The target is a bacterial DUF4258 domain-containing protein.

Target sequence: MIKPEELRKLCTDDTIYLTQHYLLRMRERGIKYQDIKTVLLNGDIIEQYEDDTPFPSCLVMGLTISGKFLHVVCGIGNGLIHVITAYYPSLDKFEDDYKTRKGR

Starting nanobody: QVQLVESGGGMVQPGGSLRLSCAASGFTFSSYIMSWVRRAPGKGPEWVSDIEPRAGPTWYADSVKGRFTISRDNAKNTLYLQMNSLKPEDTALYYCARGDPYNNRGYSHWGQGTQVTVSS

Backbone model:
């Protein structure tokens, strides 16, 4: 289980890892690195994925710098935050709090 | 060991439809971003679509938006691509790929591909 204090401790430019492949994907979605970092620093862990490999991961929800809700999926391992993906959540999959996954 | 096996390719006329499948094994399918990537004759790989794990959002290349639909069935470890309104320029070898957010390769594993040919 990933703890919020663990995320905050590792939320630096030297300890956040995002591959160039996924950075380009995030940019195509209109998501900037600074928005991801802001969410990891200030957001809430809303789901835990303890069985993920190579490291356990979690879903973090927070606000971008411009005030939009953003979801960031990340794992913690080898002293780094590994950003797996980020997206603007949709009401197709989440309740209007953007934290509670709709049924199923 | 990780295996990805595509099927459902074939020959179809312009305007037709095909549904591709990718059977996955050897890993926790539901935990991974899965992608379709295609390779037309004489061309490099072209990303087609992504689907996030855990029934997350889907994403499409502009050239296929509105015509192709990616989906997954995590209970059956199967990835799908529904292709409608097919065009000759969709002719390609279509690969199922497992996302790799931990290395700068983009994808950790690929299937063998399934051929889609759109011609009169």
């Amino acid at each position: 289980m990933i703890k919020p204090e663990e995320l905050r401790k590792l939320c630096t430019d030297d300890t956040i890892y995002l591959t160039q492949h996924y950075l380009l994907r995030m940019r195509e979605r209109g998501i900037k690195y600074q928005d991801i970092k802001t969410v990891l620093l200030n957001g809430d862990i809303i789901e835990q994925y303890e069985d993920d490999t190579p490291f356990p991961s979690c879903l973090v929800m927070g606000l971008t710098i411009s005030g939009k809700f953003l979801h960031v999926v990340c794992g913690i391992g080898n002293g780094l935050i590994h950003v797996i993906t980020a997206y603007y959540p949709s009401l197709d999959k989440f309740e209007d709090d953007y934290k509670t996954r709709k049924g199923r | 060991q990780v295996q990805l096996v595509e099927s459902g390719g074939g020959m179809v006329q312009p305007g037709g439809s095909l549904r591709l499948s990718c059977a996955a094994s050897g890993f926790t399918f539901s935990s991974y971003i899965m992608s379709w990537v295609r390779r037309a004759p004489g061309k490099g790989p072209e990303w087609v679509s992504d689907i996030e794990p855990r029934a997350g959002p889907t994403w499409y290349a502009d050239s296929v938006k509105g015509r192709f639909t990616i989906s997954r069935d995590n209970a059956k470890n199967t990835l799908y691509l529904q292709m409608n309104s097919l065009k000759p320029e969709d002719t390609a070898l279509y690969y199922c790929a497992r996302g790799d957010p931990y290395n700068n390769r983009g994808y950790s594993h690929w299937g063998q591909g399934t051929q889609v040919t759109v011609s009169s």

Every structure and every verdict on binding here comes from a computed prediction, not a measurement.

The first variant changes the nanobody's tyrosine 107 to serine (numbering is sequential along each chain). This CDR3 tyrosine rests against the target's His21. The mutant should bind far less avidly than the template, meaning the best design so far, here the starting one. No reliable binding pose emerges, perhaps because serine is too small to cover the histidine ring, and Tyr107 stays.

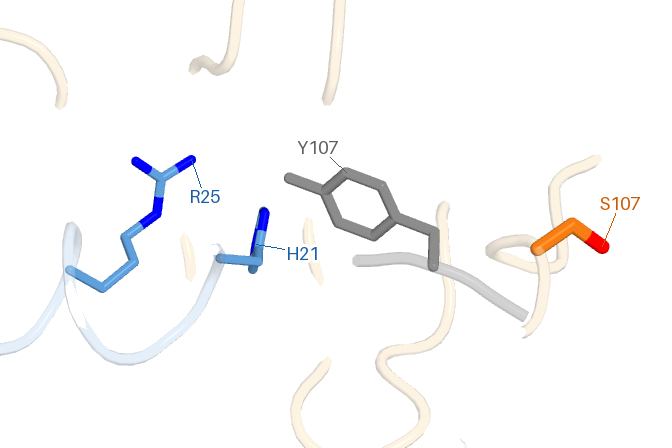
Tyrosine 107 to serine near target His21 and Arg25, with the old side chain gray, the new one orange and target residues blue. Each close-up shows one of several predicted models, with close polar atoms joined by dashes; the description keeps to bonds found in a majority of the models.

Tyrosine 102 to asparagine alters a CDR3 ring that nestles among the target's Pro54, Phe55, His82 and Ile84. With this edit, the binder is expected to bind much less tightly. It cannot be placed with confidence, probably because a short polar amide is a poor partner for that largely hydrophobic patch. The template is unchanged.

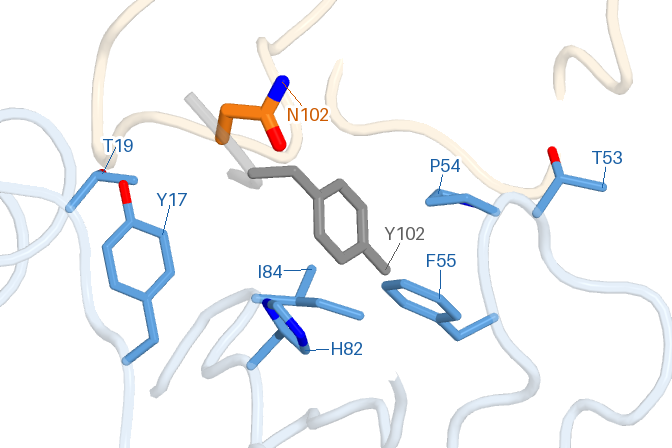
Tyrosine 102 to asparagine, with target Pro54, Phe55, His82 and Ile84.

Three CDR3 edits come together: aspartate 100 to threonine, asparagine 103 to phenylalanine and glycine 106 to serine. The old residues only graze the target, Asp100 at Tyr22, Asn103 at Tyr17 and Thr19, and Gly106 at His21 and Tyr22. Predicted binding is greatly diminished. No convincing complex forms, the blame cannot be divided, and all three edits are dropped.

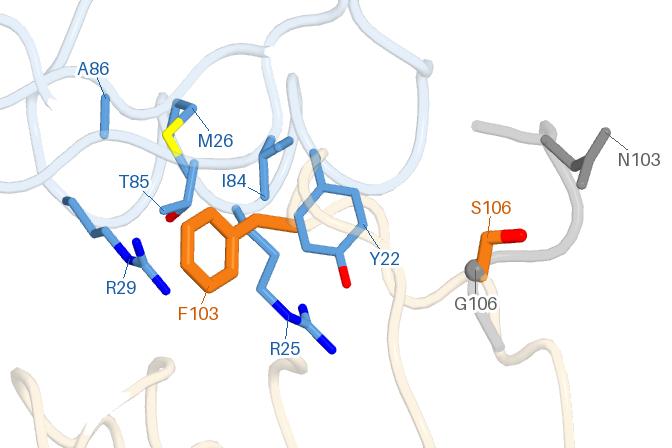
Asparagine 103 to phenylalanine and glycine 106 to serine, with target Tyr22, Arg25, Arg29 and Ile84.

Asparagine 104 to proline replaces a CDR3 residue that hydrogen-bonds to the backbone of target Gln20. What this produces, in the model, is essentially unaltered binding. Proline brushes the target's Tyr17, Thr19 and His21, while binder Glu52 loses its packing against target Tyr87. The hydrogen bond seems dispensable, but with nothing gained the template keeps Asn104.

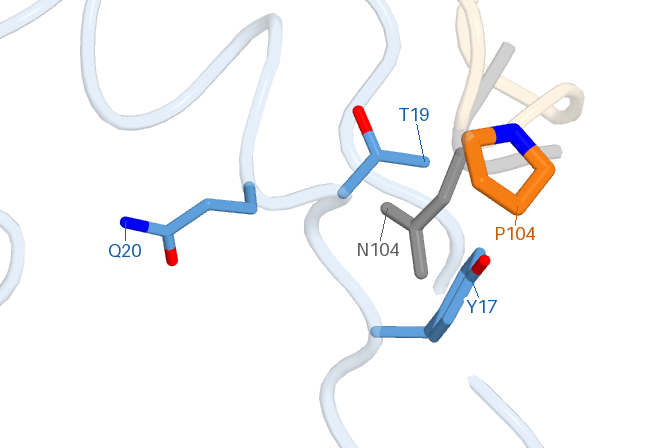
Asparagine 104 to proline, with target Tyr17, Thr19 and Gln20.

Asparagine 104 to leucine removes the same link to target Gln20. Checked in silico, it looks like a severe downgrade, with no dependable pose. Since proline also gives up the hydrogen bond, the likelier trouble is leucine's bulk or its effect on the loop's shape. Asn104 remains.

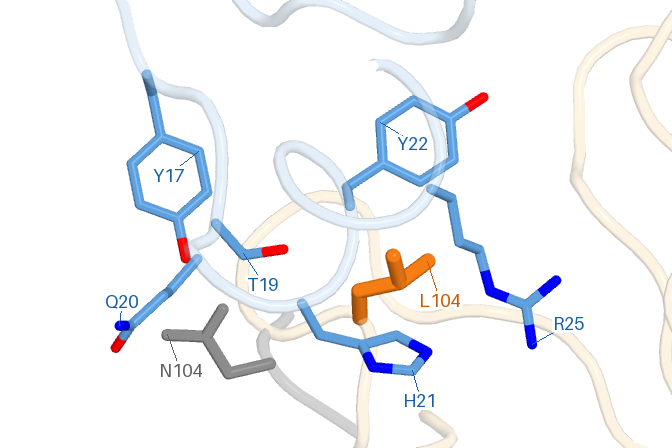
Asparagine 104 to leucine, with target Thr19, Gln20 and His21.

Aspartate 100 to alanine trims a CDR3 residue in only glancing contact with target Tyr22. The mutant should bind far less avidly than the template, and is set aside. It has no well-defined pose, which so slight a contact does not explain. The aspartate may help hold CDR3 in shape, an idea that also fits the triple variant.

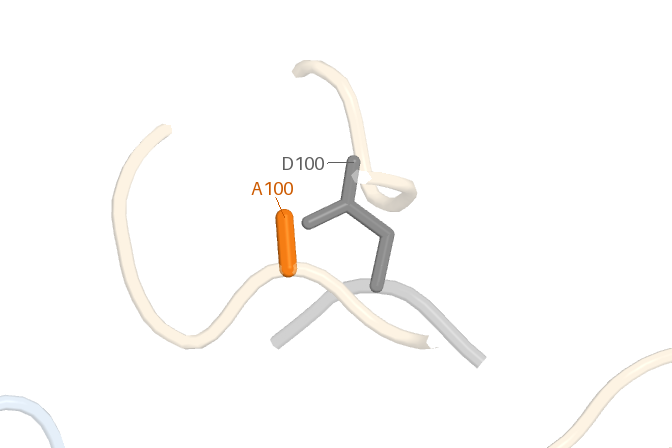
Aspartate 100 to alanine, with no target residue near enough to draw.

Glycine 106 to arginine puts a long side chain where CDR3 just skims the target's His21 and Tyr22. With it, the binder is expected to bind more tightly, and this variant becomes the template. Arg106 lies against target His21, although it also approaches the like charge of Arg25. Binder Ile33 gains packing with target Arg25, and binder Pro53 with Thr85. Meanwhile the binder's Trp47, Asn104 and Tyr107 let go of target Arg25, Gln20 and His21, respectively. Arginine seems to take over the covering of the histidine, with a benefit that outweighs the repulsion.

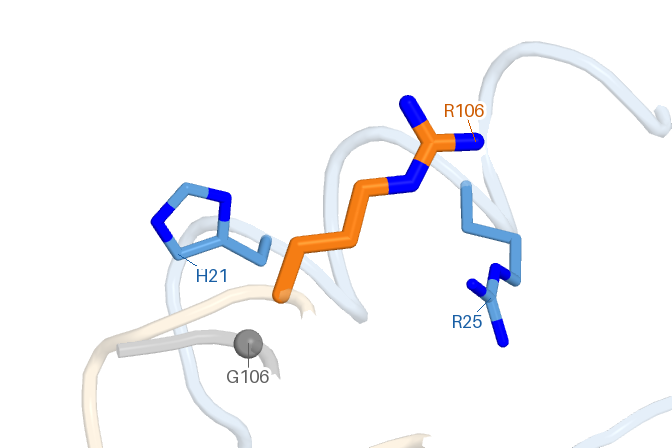
Glycine 106 to arginine, with target His21 and Arg25.

In CDR1, serine 31 to asparagine alters a hydrogen-bond partner of target Asp52. Predicted binding is diminished, so Ser31 stays. Asparagine still makes the hydrogen bond and adds packing against the same aspartate, so the contacts do not account for the loss.

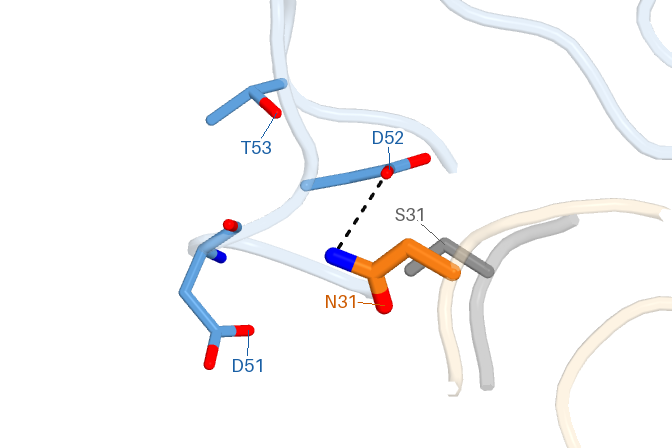
Serine 31 to asparagine, with target Asp51, Asp52 and Thr53.

Tryptophan 59 to glutamine replaces a CDR2 ring that leans on target Arg29. What this produces is much weaker predicted binding, and the edit is discarded. The nanobody finds no trustworthy pose. An indole offers arginine a broad, electron-rich face, which a flexible amide presumably cannot match.

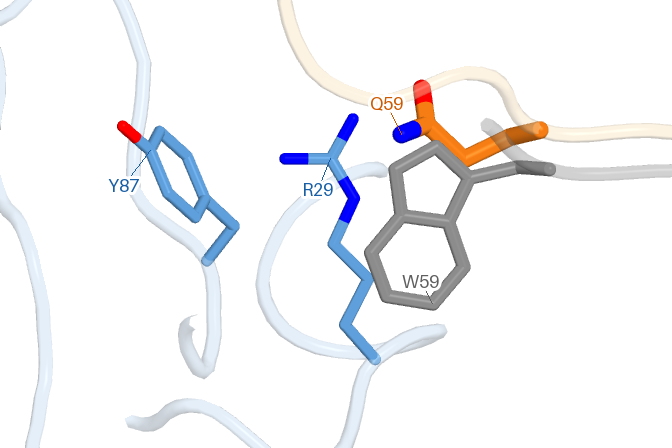
Tryptophan 59 to glutamine, with target Arg29 and Tyr87.

Proline 101 to tryptophan enlarges a CDR3 residue seated on the target's Tyr22 and Ile84. In silico, it looks like a downgrade. Tryptophan keeps both partners and reaches target Pro54 and His82, and binder Tyr102 and Asn104 gain hydrogen bonds to target Tyr17 and Gln20. However, Tyr102 comes away from target Ile84. The added contacts apparently do not repay the loss of proline's compact, rigid fit, and Pro101 stays.

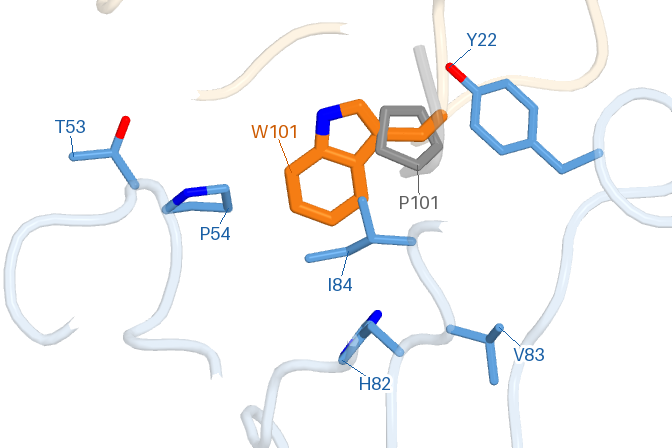
Proline 101 to tryptophan, with target Tyr22, Pro54, His82 and Ile84.

Isoleucine 33 to glutamate puts a charge on a CDR1 position that sits against the target's Tyr22 and Arg25. The mutant should bind more avidly than the template, and takes its place. Glu33 forms salt bridges with target Arg25 and Arg29. Binder Glu52 gives up its own bridge to Arg29 and its hydrogen bond to target Thr85, and binder Pro53 eases off that threonine. The binder's Ser31, Trp59 and Arg106 gain packing with target Asp52, Tyr87 and Arg25, respectively. A carboxylate probably suits the paired arginines better than a hydrocarbon does.

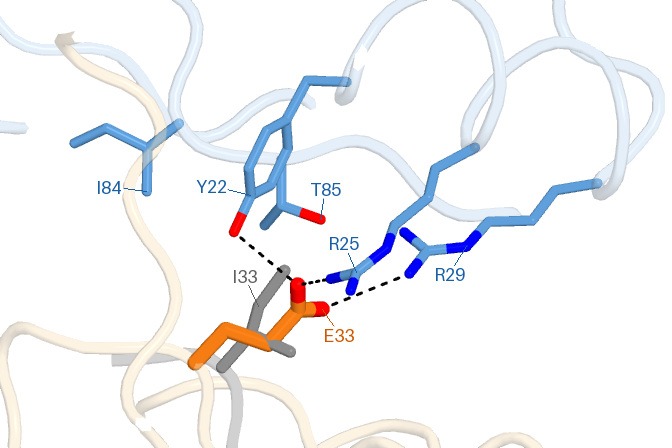
Isoleucine 33 to glutamate, with target Tyr22, Arg25, Arg29 and Thr85.

Tyrosine 102 to isoleucine swaps the ring facing target Pro54, Phe55, His82 and Ile84 for a branched aliphatic group. With this edit, the binder is expected to bind less tightly. Isoleucine holds Pro54 and Phe55 but loses His82 and Ile84. Its backbone hydrogen-bonds to target Tyr17, and binder Asn104 regains its bond to target Gln20. Hydrophobicity seems to do part of the job that asparagine could not, but spanning the patch may take tyrosine's reach. Tyr102 is retained.

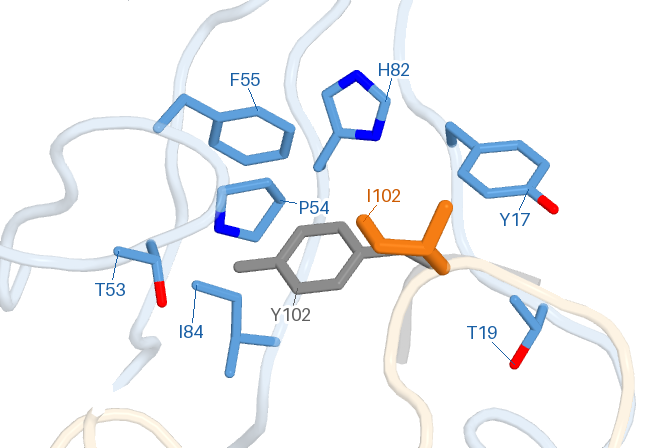
Tyrosine 102 to isoleucine, with target Tyr17, Pro54, Phe55, His82 and Ile84.

The next variant combines phenylalanine 27 to asparagine in CDR1 with proline 53 to glycine and proline 57 to glutamate in CDR2. Phe27 has no lasting contact with the target, Pro53 grazes its Thr85, and Pro57 rests on its Tyr87. Predicted binding is enhanced, and all three edits enter the template. Asn27 and Gly53 make no steady contact. Glu57 lies along target Tyr87, Pro89 and Ser90, hydrogen-bonding to both the backbone and side chain of that serine. Binder Ala55 settles against target Tyr87 and Phe94, and binder Glu33 against Thr85, while binder Ser31 and Arg106 lose their packing with target Asp52 and Arg25. Glu57 is the tempting explanation, but removing two prolines may also let CDR2 adjust, and no variant separates these effects.

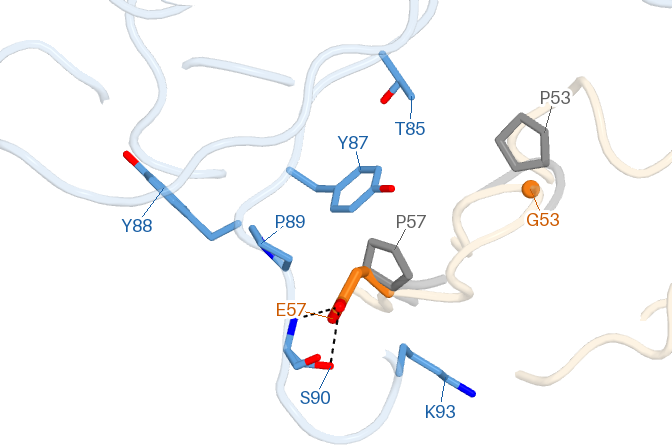
Proline 57 to glutamate and proline 53 to glycine, with target Thr85, Tyr87, Pro89 and Ser90.

Arginine 106 to tyrosine replaces the CDR3 side chain that covers target His21 and sits near the positive charge of Arg25. What this produces is about the same predicted binding, so Arg106 stays. Tyrosine also covers His21 and makes a backbone hydrogen bond to Arg25. Binder Asn104 and Arg105 gain hydrogen bonds to that histidine, and binder Tyr102 to target Tyr17. Packing against His21, which both side chains supply, seems to matter more here than charge.

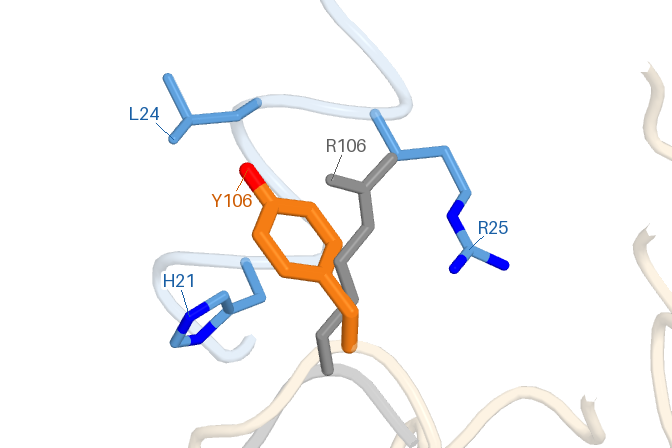
Arginine 106 to tyrosine, with target His21, Leu24 and Arg25.

Proline 101 to leucine offers a different hydrophobic residue to proline's partners, target Tyr22 and Ile84. By computation, it looks like a major downgrade, and is not kept. No credible pose is found. Taken with the tryptophan variant, this suggests that the position depends on proline's small size or backbone constraint.

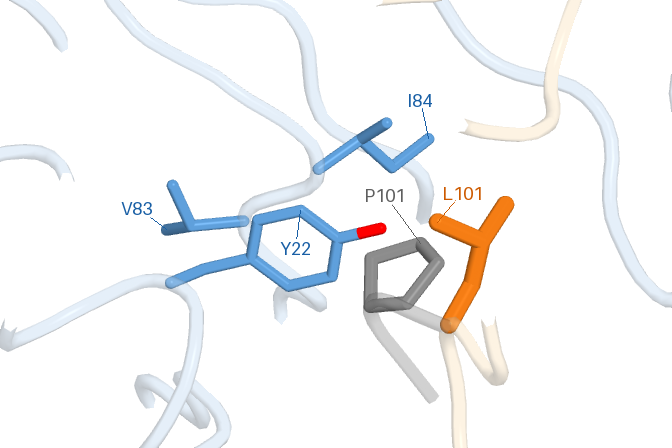
Proline 101 to leucine, with target Tyr22, Val83 and Ile84.

Glutamate 33 to glycine, glutamate 57 to glutamine and tyrosine 102 to phenylalanine together alter all three CDRs. Glu33 engages the target's Arg25, Arg29 and Thr85, Glu57 its Tyr87, Pro89 and Ser90, and Tyr102 the patch around its Phe55. The mutant should bind far less avidly than the template, which stands. Its placement on the target is uncertain. Losing the salt bridges is a plausible cause, but none of these edits is tested alone.

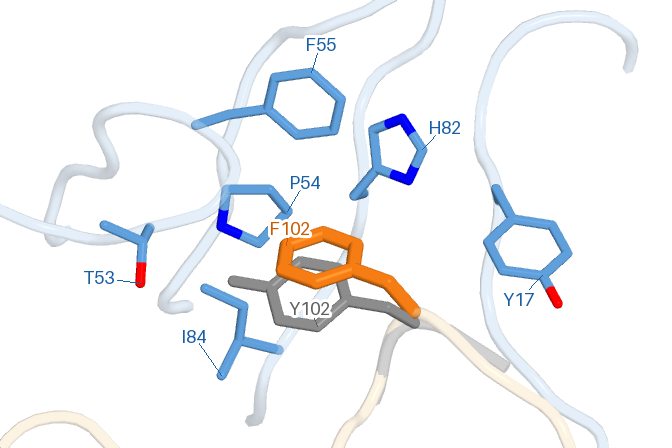
Tyrosine 102 to phenylalanine, with target Pro54, Phe55, His82 and Ile84.

The best design overall carries phenylalanine 27 to asparagine, isoleucine 33 to glutamate, proline 53 to glycine, proline 57 to glutamate and glycine 106 to arginine. It is predicted to bind far better than the starting nanobody, through a confidently modelled interface.

Final sequence: QVQLVESGGGMVQPGGSLRLSCAASGNTFSSYEMSWVRRAPGKGPEWVSDIEGRAGETWYADSVKGRFTISRDNAKNTLYLQMNSLKPEDTALYYCARGDPYNNRRYSHWGQGTQVTVSS

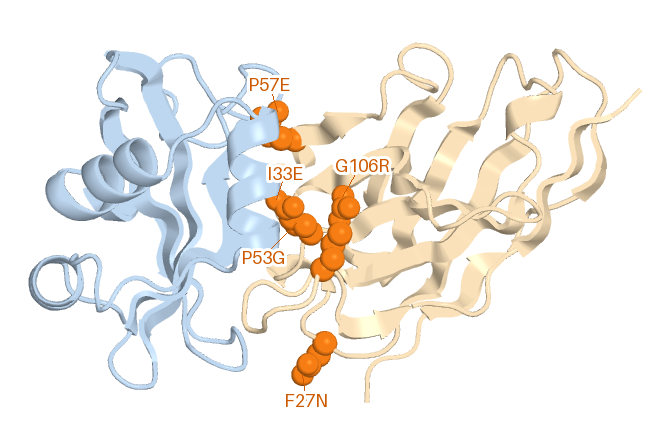
The whole final complex, with the target pale blue, the binder pale orange and the side chains that differ from the start as orange spheres.

For this target, the predictions favor acidic side chains facing its Arg25 and Arg29, supplied by binder Glu33 and Asp50, with the broad ring of binder Trp59 against target Arg29 and Tyr87. In CDR3 they favor proline at 101 on target Tyr22 and Ile84, tyrosine at 102 across target Pro54, Phe55, His82 and Ile84, and a large residue at 106, arginine or tyrosine, over target His21. Binder Ser31, Tyr32 and Arg54 provide polar partners for the target's loop at Asp52 and Thr53. Binder Glu52, Ala55 and Glu57 gather around target Tyr87, with Glu57 hydrogen-bonding to Ser90, though its benefit is seen only alongside Asn27 and Gly53.

The predictions argue against trading the rings at 59 and 102 for smaller, nonaromatic side chains, and likewise at 107 in the starting design. They also disfavor bulky residues at 101, leucine at 104, asparagine at 31 and the loss of Asp100, which appears to matter despite hardly meeting the target.